Notes on designing a minibinder against a bacterial S23 ribosomal protein

The target is an S23 ribosomal protein from Bacteria, and the sequence used here may be only one domain of it. Nothing in these notes was measured at the bench: the structures and the binding outcomes alike are computed.

Target sequence: MSLPKSLLDLKLVQETRKFIVIIYRITDLLPDTEKYGLVSQMRRAVTSILANIVEGYGRETKKDKLHFYIIARGSFREIECFILILKDLSYISIEQYNYLVKSKDVVGGLLTNFIKSKS

The site lies across two helical stretches and a loop. The first stretch runs from Glu15 to Leu29, and the second from Ile94 to Val106. The loop, Ser90 to Ser93, leads into the second. The surface is mixed. Val21, Ile22, Ile26, Leu29, Tyr99 and Val106 offer greasy or aromatic contact, while Glu15, Lys18, Arg25, Asp28, Glu95 and Lys102 bring charge of both signs. A binder therefore has to cover the one and pair with the other.

The binder is a minibinder of 67 residues, and it meets the target with its second and third helices.

Starting design: MTTMEKAKAAVKAVAENPSEETARELFKVAKEANRLRDAGGVTSEEDAELTKLFSEGFDLLFDYEQQ

Computed backbone of the complex, before any changes:
Amino acid sequence: MSLPKSLLDLKLVQETRKFIVIIYRITDLLPDTEKYGLVSQMRRAVTSILANIVEGYGRETKKDKLHFYIIARGSFREIECFILILKDLSYISIEQYNYLVKSKDVVGGLLTNFIKSKS
Amino acid sequence: MTTMEKAKAAVKAVAENPSEETARELFKVAKEANRLRDAGGVTSEEDAELTKLFSEGFDLLFDYEQQ
């Protein structure tokens, strides 16, 4: 069974999918010692954003939908925390950090507006 | 090719044909540059130039990703 086109056409979903790719590329830059640490945690958090958007989309009531969208926002905040940690540990360069911040701000803005429109 | 030459080529490739392939190559060279920087293999001038190049490359990718 495929995901519905109405979901796949959401700007939030499209930008979150791009952001997941970006996080996978950024985490490929991290040292091998982080494979089961920050790499694993960041990949889990970023994929959870999309998974919870999809889960909420499939729910029937406004209250159930919003519950999952708020969980997605929690995962997004985890990503913001991890991005600061990457910078603090010098695992990424300043230009990589700036690119990552710009990319996450796109998703953050869309997610905030999406939740607001569904509350 | 030197890391600097690879960086220039990768940024040019993104500028000319932004795509998944050119993004992947930019990140590959960025990883090489990070390793070289971490090993103390660049001068301060080279580090500043790499920062400028990669900033341009990532800005171009960001613009492409927003289309």

On the binder's helix 2, Glu20 forms a salt bridge with target Arg25, Phe27 packs among target Arg25, Ile26, Leu29 and Tyr99, Asn34 hydrogen-bonds to target Gln96, and Arg37 pairs with target Glu95. On helix 3, Phe54 and Phe58 rest on target Glu95, Asp59 pairs with target Lys102, Phe62 packs on target Tyr99, Lys102 and Val106, and Glu65 reaches target Lys18 and Tyr99. Each candidate below is compared with the reference, meaning the best design so far.

The first candidate carries Ala30→Ser, on helix 2. It would seem that this mutation leaves the predicted affinity for the target higher. Ala30 only grazes target Gln96, whereas Ser30 hydrogen-bonds to it. The likely reason is polarity: serine has a hydroxyl to offer a polar neighbor, and alanine has none. Ala30→Ser is carried forward, and this candidate becomes the reference.

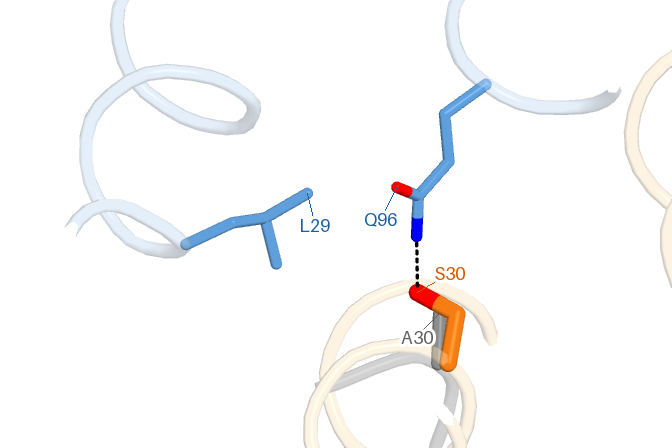
Ala30→Ser in close-up, with the old side chain in gray, the new one in orange, and target Leu29 and Gln96 in blue. The close-ups each come from a single predicted structure, whose polar contacts are dashed; the discussion ignores those that don't recur across predictions.

The next candidate carries Lys28→Arg, also on helix 2. Predicted binding to the target under this mutation is preserved. Neither the lysine nor the arginine holds a lasting contact with the target, and both are positively charged, so a small effect is unsurprising. Elsewhere, binder Gln66 loses its packing on target Val106. The reference stays as it was.

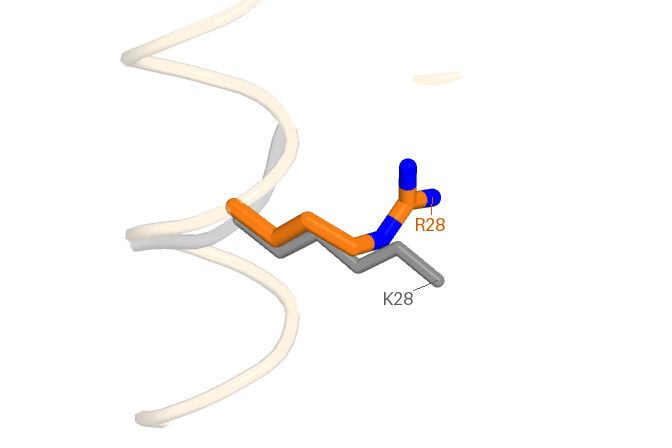
Lys28→Arg in close-up, with no target residue near enough to be drawn.

Now take Thr43→Ser, in the loop between helices 2 and 3. If the binder is given this mutation, it will likely bind the target worse. Neither side chain touches the target in any lasting way, so the explanation isn't local. Further off, Ser30, Lys31 and Asn34 of the binder lose their hydrogen bonds, while Ala23 and Arg24 gain packing on target Arg25, and Arg24 gains a salt bridge with target Asp28. The contacts move in both directions and do not settle the matter. The reference is unchanged.

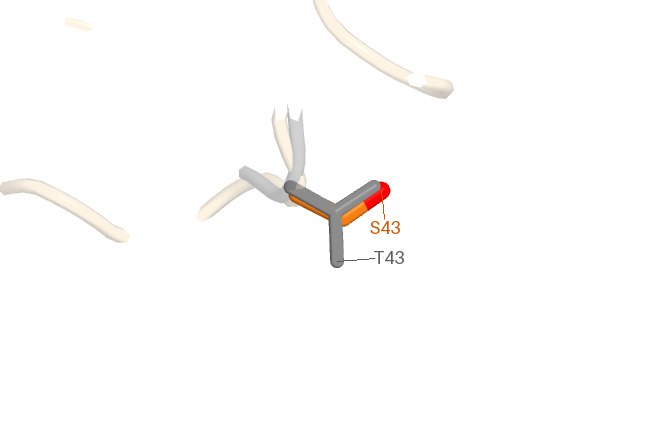
Thr43→Ser in close-up, with the old binder laid onto the new pose and no target residue near enough to be drawn.

The next candidate combines Lys28→Arg + Asn34→His, both on helix 2. It would seem that the pair leaves the predicted affinity for the target higher. Arg28 does little more than graze target Leu29. At position 34 the change is larger: asparagine's hydrogen bond to target Gln96 gives way to hydrogen bonds from His34 to the side chain and backbone of target Ser90, with packing on target Ile92 and Ser93. Since Lys28→Arg alone made no clear difference, the histidine probably matters more, though it was not tried by itself. Both mutations are carried forward in the new reference.

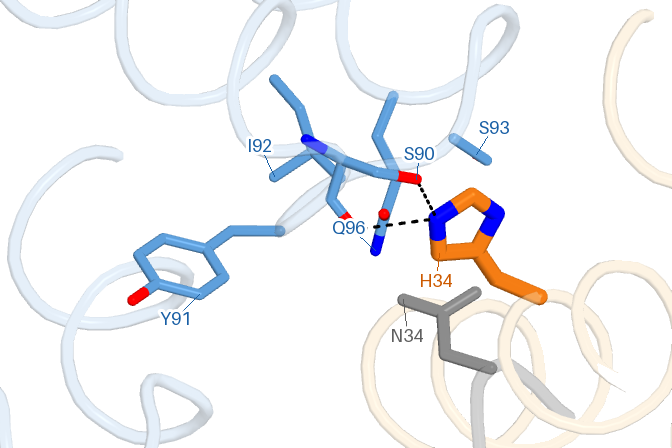
Asn34→His in close-up, with target Ser90, Tyr91, Ile92, Ser93 and Gln96.

Position 34 returns in the candidate His34→Gln + Gln66→Asn, the second mutation lying near the end of helix 3. Predicted binding to the target under this pair is impaired. Gln34 keeps only packing on target Ser93 and gives up the hydrogen bonds to Ser90 and the contact with Ile92. Asn66 touches target Glu15 and Val106 as lightly as Gln66 did. The loss of contacts at 34 is the likelier cause, but the two mutations were not separated. The reference stays.

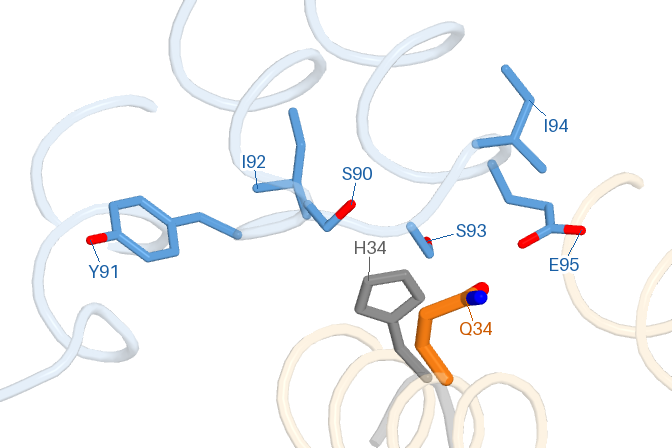
His34→Gln in close-up, with target Ser90, Tyr91, Ile92, Ser93, Ile94 and Glu95.

The same position is next given His34→Tyr. If the binder is given this mutation, it will likely bind the target far worse. The model does not settle on a trustworthy placement for this candidate, so there are no new contacts to read. Tyrosine is larger than histidine and may not fit against the loop, but that is only an inference. His34 remains in the reference.

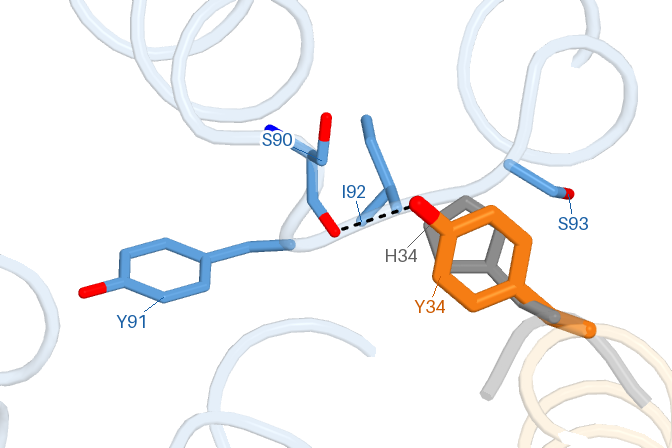
His34→Tyr in close-up, with target Ser90, Tyr91, Ile92 and Ser93.

The following candidate carries Ser30→Ala + Ser44→Pro, the second at a helix 3 position that has no lasting contact with the target. It would seem that the pair leaves the predicted affinity for the target where it was. Residue 30 packs on target Gln96 as either serine or alanine, and Pro44 is as far from the interface as Ser44. With so little changed at the surface, a flat result is reasonable. The reference keeps both serines.

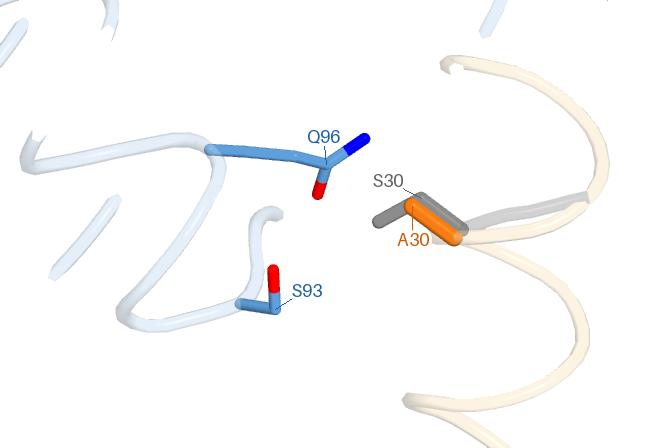
Ser30→Ala in close-up, from the candidate that also carries Ser44→Pro, with target Ser93 and Gln96.

Ser30→Ala is then taken alone. Predicted binding to the target under this mutation is again preserved. This looks at odds with the gain first seen for serine here, but the surroundings have changed: in the present reference Ser30 packs on target Gln96 without hydrogen-bonding to it, so alanine probably has little to lose. The value of a side chain can depend on its neighbors. Ser30 stays in the reference.

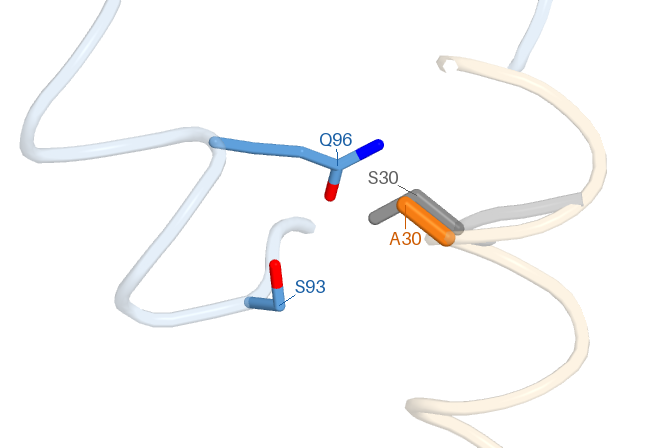
Ser30→Ala in close-up, as a single mutation, with target Ser93 and Gln96.

On helix 3, the next candidate carries Asp59→Tyr. If the binder is given this mutation, it will likely bind the target worse. Asp59 forms a salt bridge with target Lys102, while Tyr59 merely brushes that lysine. Glu65 of the binder also loses its packing on target Ile22. The simplest inference is that an uncharged tyrosine cannot replace the negative charge facing Lys102. The reference keeps Asp59.

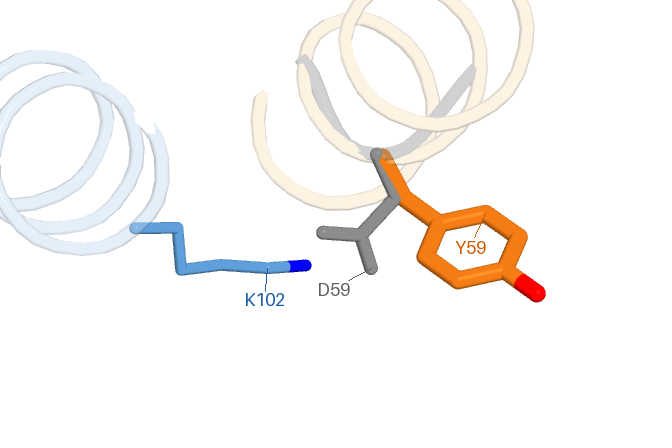
Asp59→Tyr in close-up, with target Lys102.

Further along helix 3 comes Glu65→Arg. It would seem that this mutation leaves the predicted affinity for the target far lower. Much survives: the residue's backbone hydrogen bond to target Lys18, its packing on Ile22 and its hydrogen bond to Tyr99. What changes is the charge. Glu65 forms a salt bridge with target Arg25, and Arg65 sets a second positive charge beside it, which probably repels. Binder Arg24 also loses its salt bridge with target Asp28. The reference keeps Glu65.

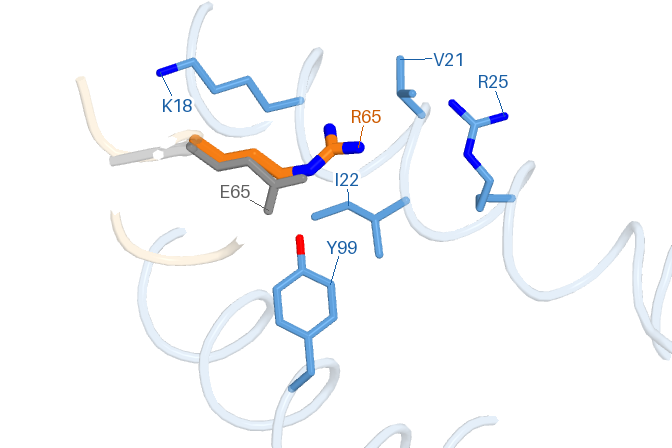
Glu65→Arg in close-up, with target Lys18, Val21, Ile22, Arg25 and Tyr99.

The next candidate carries Thr51→Arg + Phe62→Leu, both on helix 3. Predicted binding to the target under this pair is impaired. Thr51 hydrogen-bonds to target Glu95, which Arg51 only grazes. Leu62 still packs on target Tyr99 and Lys102 but no longer reaches Val106, perhaps because it is smaller than phenylalanine. Either change could be responsible. The reference stays.

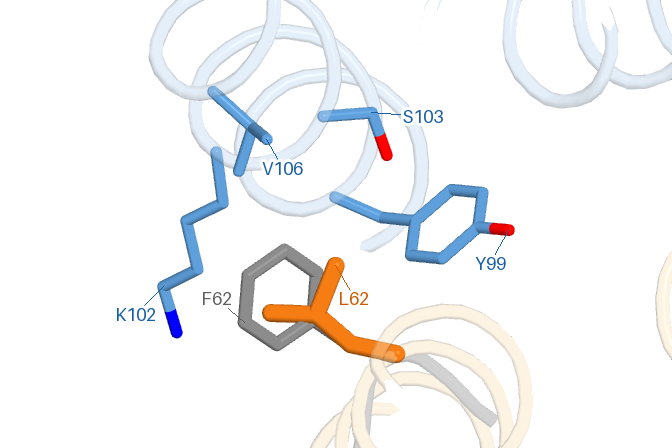
Phe62→Leu in close-up, with target Tyr99, Lys102, Ser103 and Val106.

Back on helix 2, consider Arg37→His. If the binder is given this mutation, it will likely bind the target far worse. Arg37 forms a salt bridge with target Glu95, and His37 makes no lasting contact with the target at all. Histidine is shorter and carries a weaker positive charge, so it probably cannot hold the pairing. Arg37 stays in the reference.

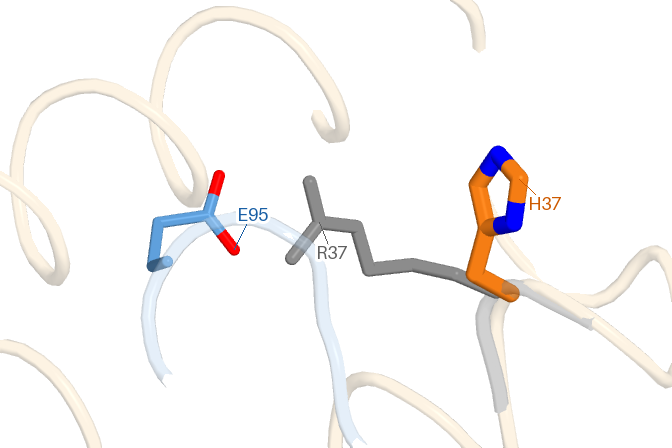
Arg37→His in close-up, with target Glu95.

The next candidate carries Phe58→Met, on helix 3. It would seem that this mutation leaves the predicted affinity for the target far lower. Yet Met58 packs on the same three target residues as Phe58: Glu95, Gln96 and Tyr99. Some contacts of binder Arg24, Ser30 and His34 are lost elsewhere. The list of contacts does not fully explain so large a drop, though the loss of an aromatic ring may contribute. The reference keeps Phe58.

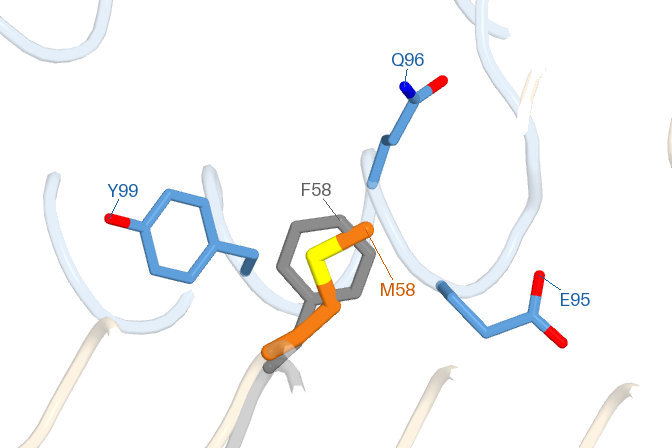
Phe58→Met in close-up, with target Glu95, Gln96 and Tyr99.

Position 51 is revisited with Thr51→His. Predicted binding to the target under this mutation is improved. His51 keeps the hydrogen bond to target Glu95 that Thr51 makes, and it also packs on that residue. The larger side chain probably covers more of Glu95 without giving up the polar contact. Thr51→His is carried forward in a new reference.

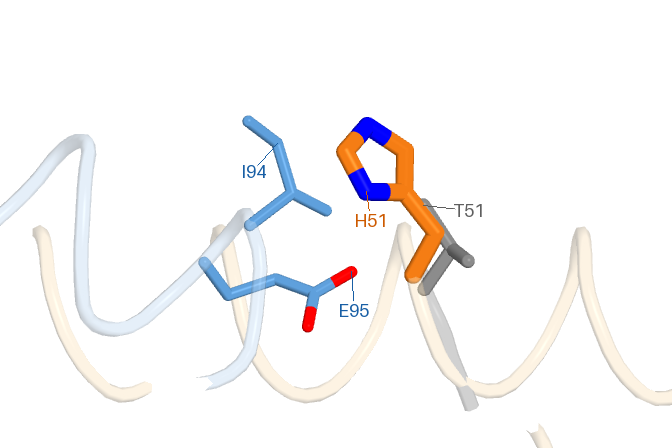
Thr51→His in close-up, with target Ile94 and Glu95.

The following candidate carries Leu61→Val + Phe62→Leu, neighbors on helix 3. If the binder is given this pair, it will likely bind the target worse. Val61 still packs on target Tyr99, as Leu61 does, while Leu62 again misses target Val106. Both new side chains are smaller than the old, which probably thins the greasy contact, but the pair cannot be divided. Binder Ala23 and Gln66 also lose contacts, with target Arg25 and Glu15. The reference stays.

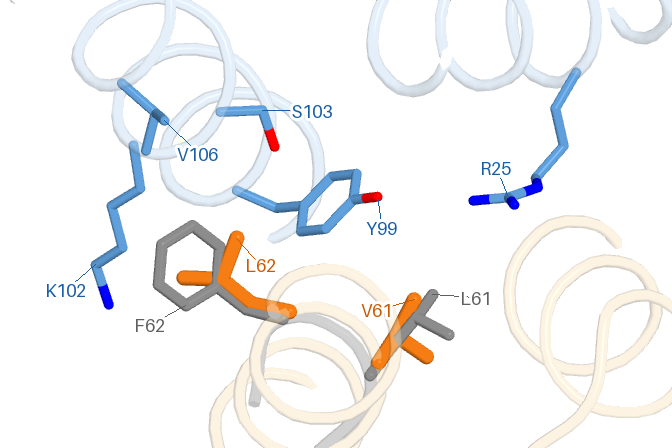
Leu61→Val + Phe62→Leu in close-up, with target Arg25, Tyr99, Lys102, Ser103 and Val106.

On helix 2, the next candidate carries Lys31→Thr. It would seem that this mutation leaves the predicted affinity for the target higher. Lys31 hydrogen-bonds to the backbone of target Tyr91. Thr31 gives that up, packs on target Leu29 and hydrogen-bonds to Gln96. Threonine, small and uncharged but still polar, probably suits this mixed spot better. Around it, Ser30 exchanges a hydrogen bond to target Ser93 for one to Gln96, and binder Arg35 gains one to the backbone of Leu29. Lys31→Thr is carried forward in the new reference.

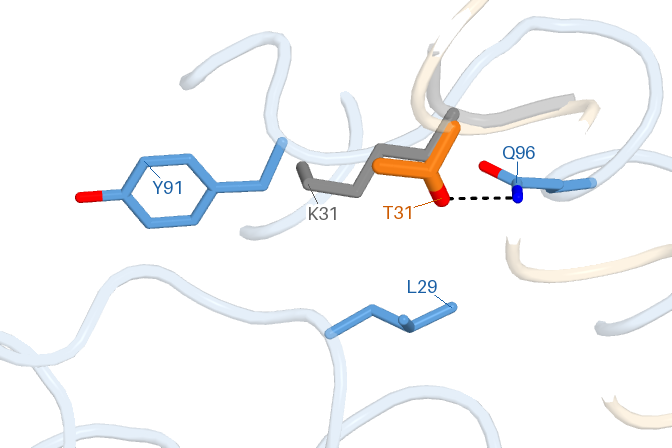
Lys31→Thr in close-up, with target Leu29, Tyr91 and Gln96.

Next comes Asp38→Glu + Phe54→Ala, one on each binding helix. Predicted binding to the target under this pair is preserved. Glu38 keeps the hydrogen bond to target Ser90 and the negative charge, and Ala54 still packs on target Glu95. Contacts of binder Ser30, Thr31 and Arg35 are lost elsewhere without a clear cost. Opposing effects could be hidden in the pair. The reference keeps Asp38 and Phe54.

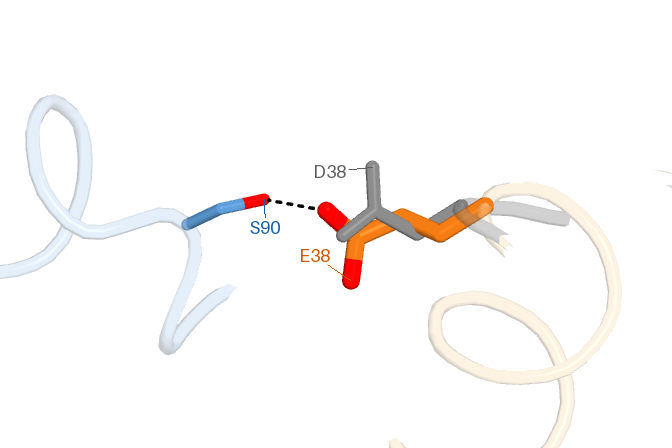
Asp38→Glu in close-up, with target Ser90.

No further candidate follows, so the reference with Lys31→Thr is the best design overall. It differs from the start by Lys28→Arg, Ala30→Ser, Lys31→Thr, Asn34→His and Thr51→His, and it is predicted to bind far better than the starting design.

Final design: MTTMEKAKAAVKAVAENPSEETARELFRVSTEAHRLRDAGGVTSEEDAELHKLFSEGFDLLFDYEQQ

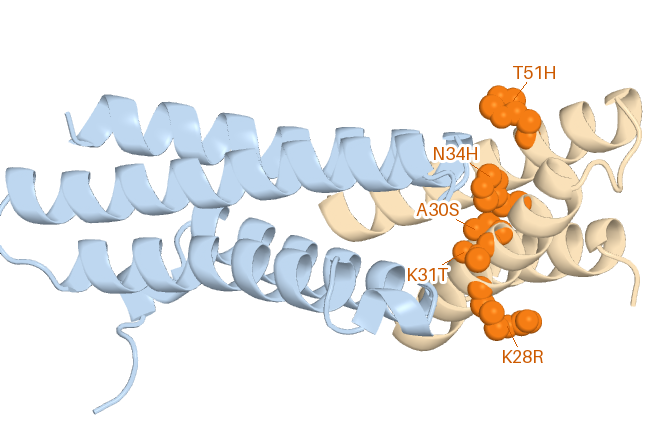
The whole final complex, with the target in pale blue, the binder in pale orange, and the side chains that differ from the start as orange spheres.

What, then, does this target want from a binder? The predictions favor matching its charges first. Position 37 calls for arginine facing target Glu95, position 59 for a negative charge facing Lys102, and position 65 for a negative charge near Arg25. Losing the charge at 37 or 59, or reversing it at 65, is predicted to cost binding, heavily at 37 and 65.

Next comes the greasy and aromatic contact around target Tyr99. Phenylalanine is favored at 58, where methionine fares far worse. It also looks preferable at 62, although leucine was tried there only alongside other mutations. Phe27 packs here too, but it was never varied.

Around the loop and target Glu95, side chains that combine polarity with moderate size do well. Histidine is favored at 51. It also looks best at 34, where tyrosine is predicted to be far worse, though the evidence against asparagine and glutamine comes from paired mutations. Threonine is favored over lysine at 31. Serine at 30 helped in one setting and made no difference in another, so it is a modest choice.

Finally, avoid placing positive charge beside Arg25, trimming the aromatic contacts, or assuming that a residue away from the interface is free to change: Thr43→Ser is predicted to weaken binding without touching the target.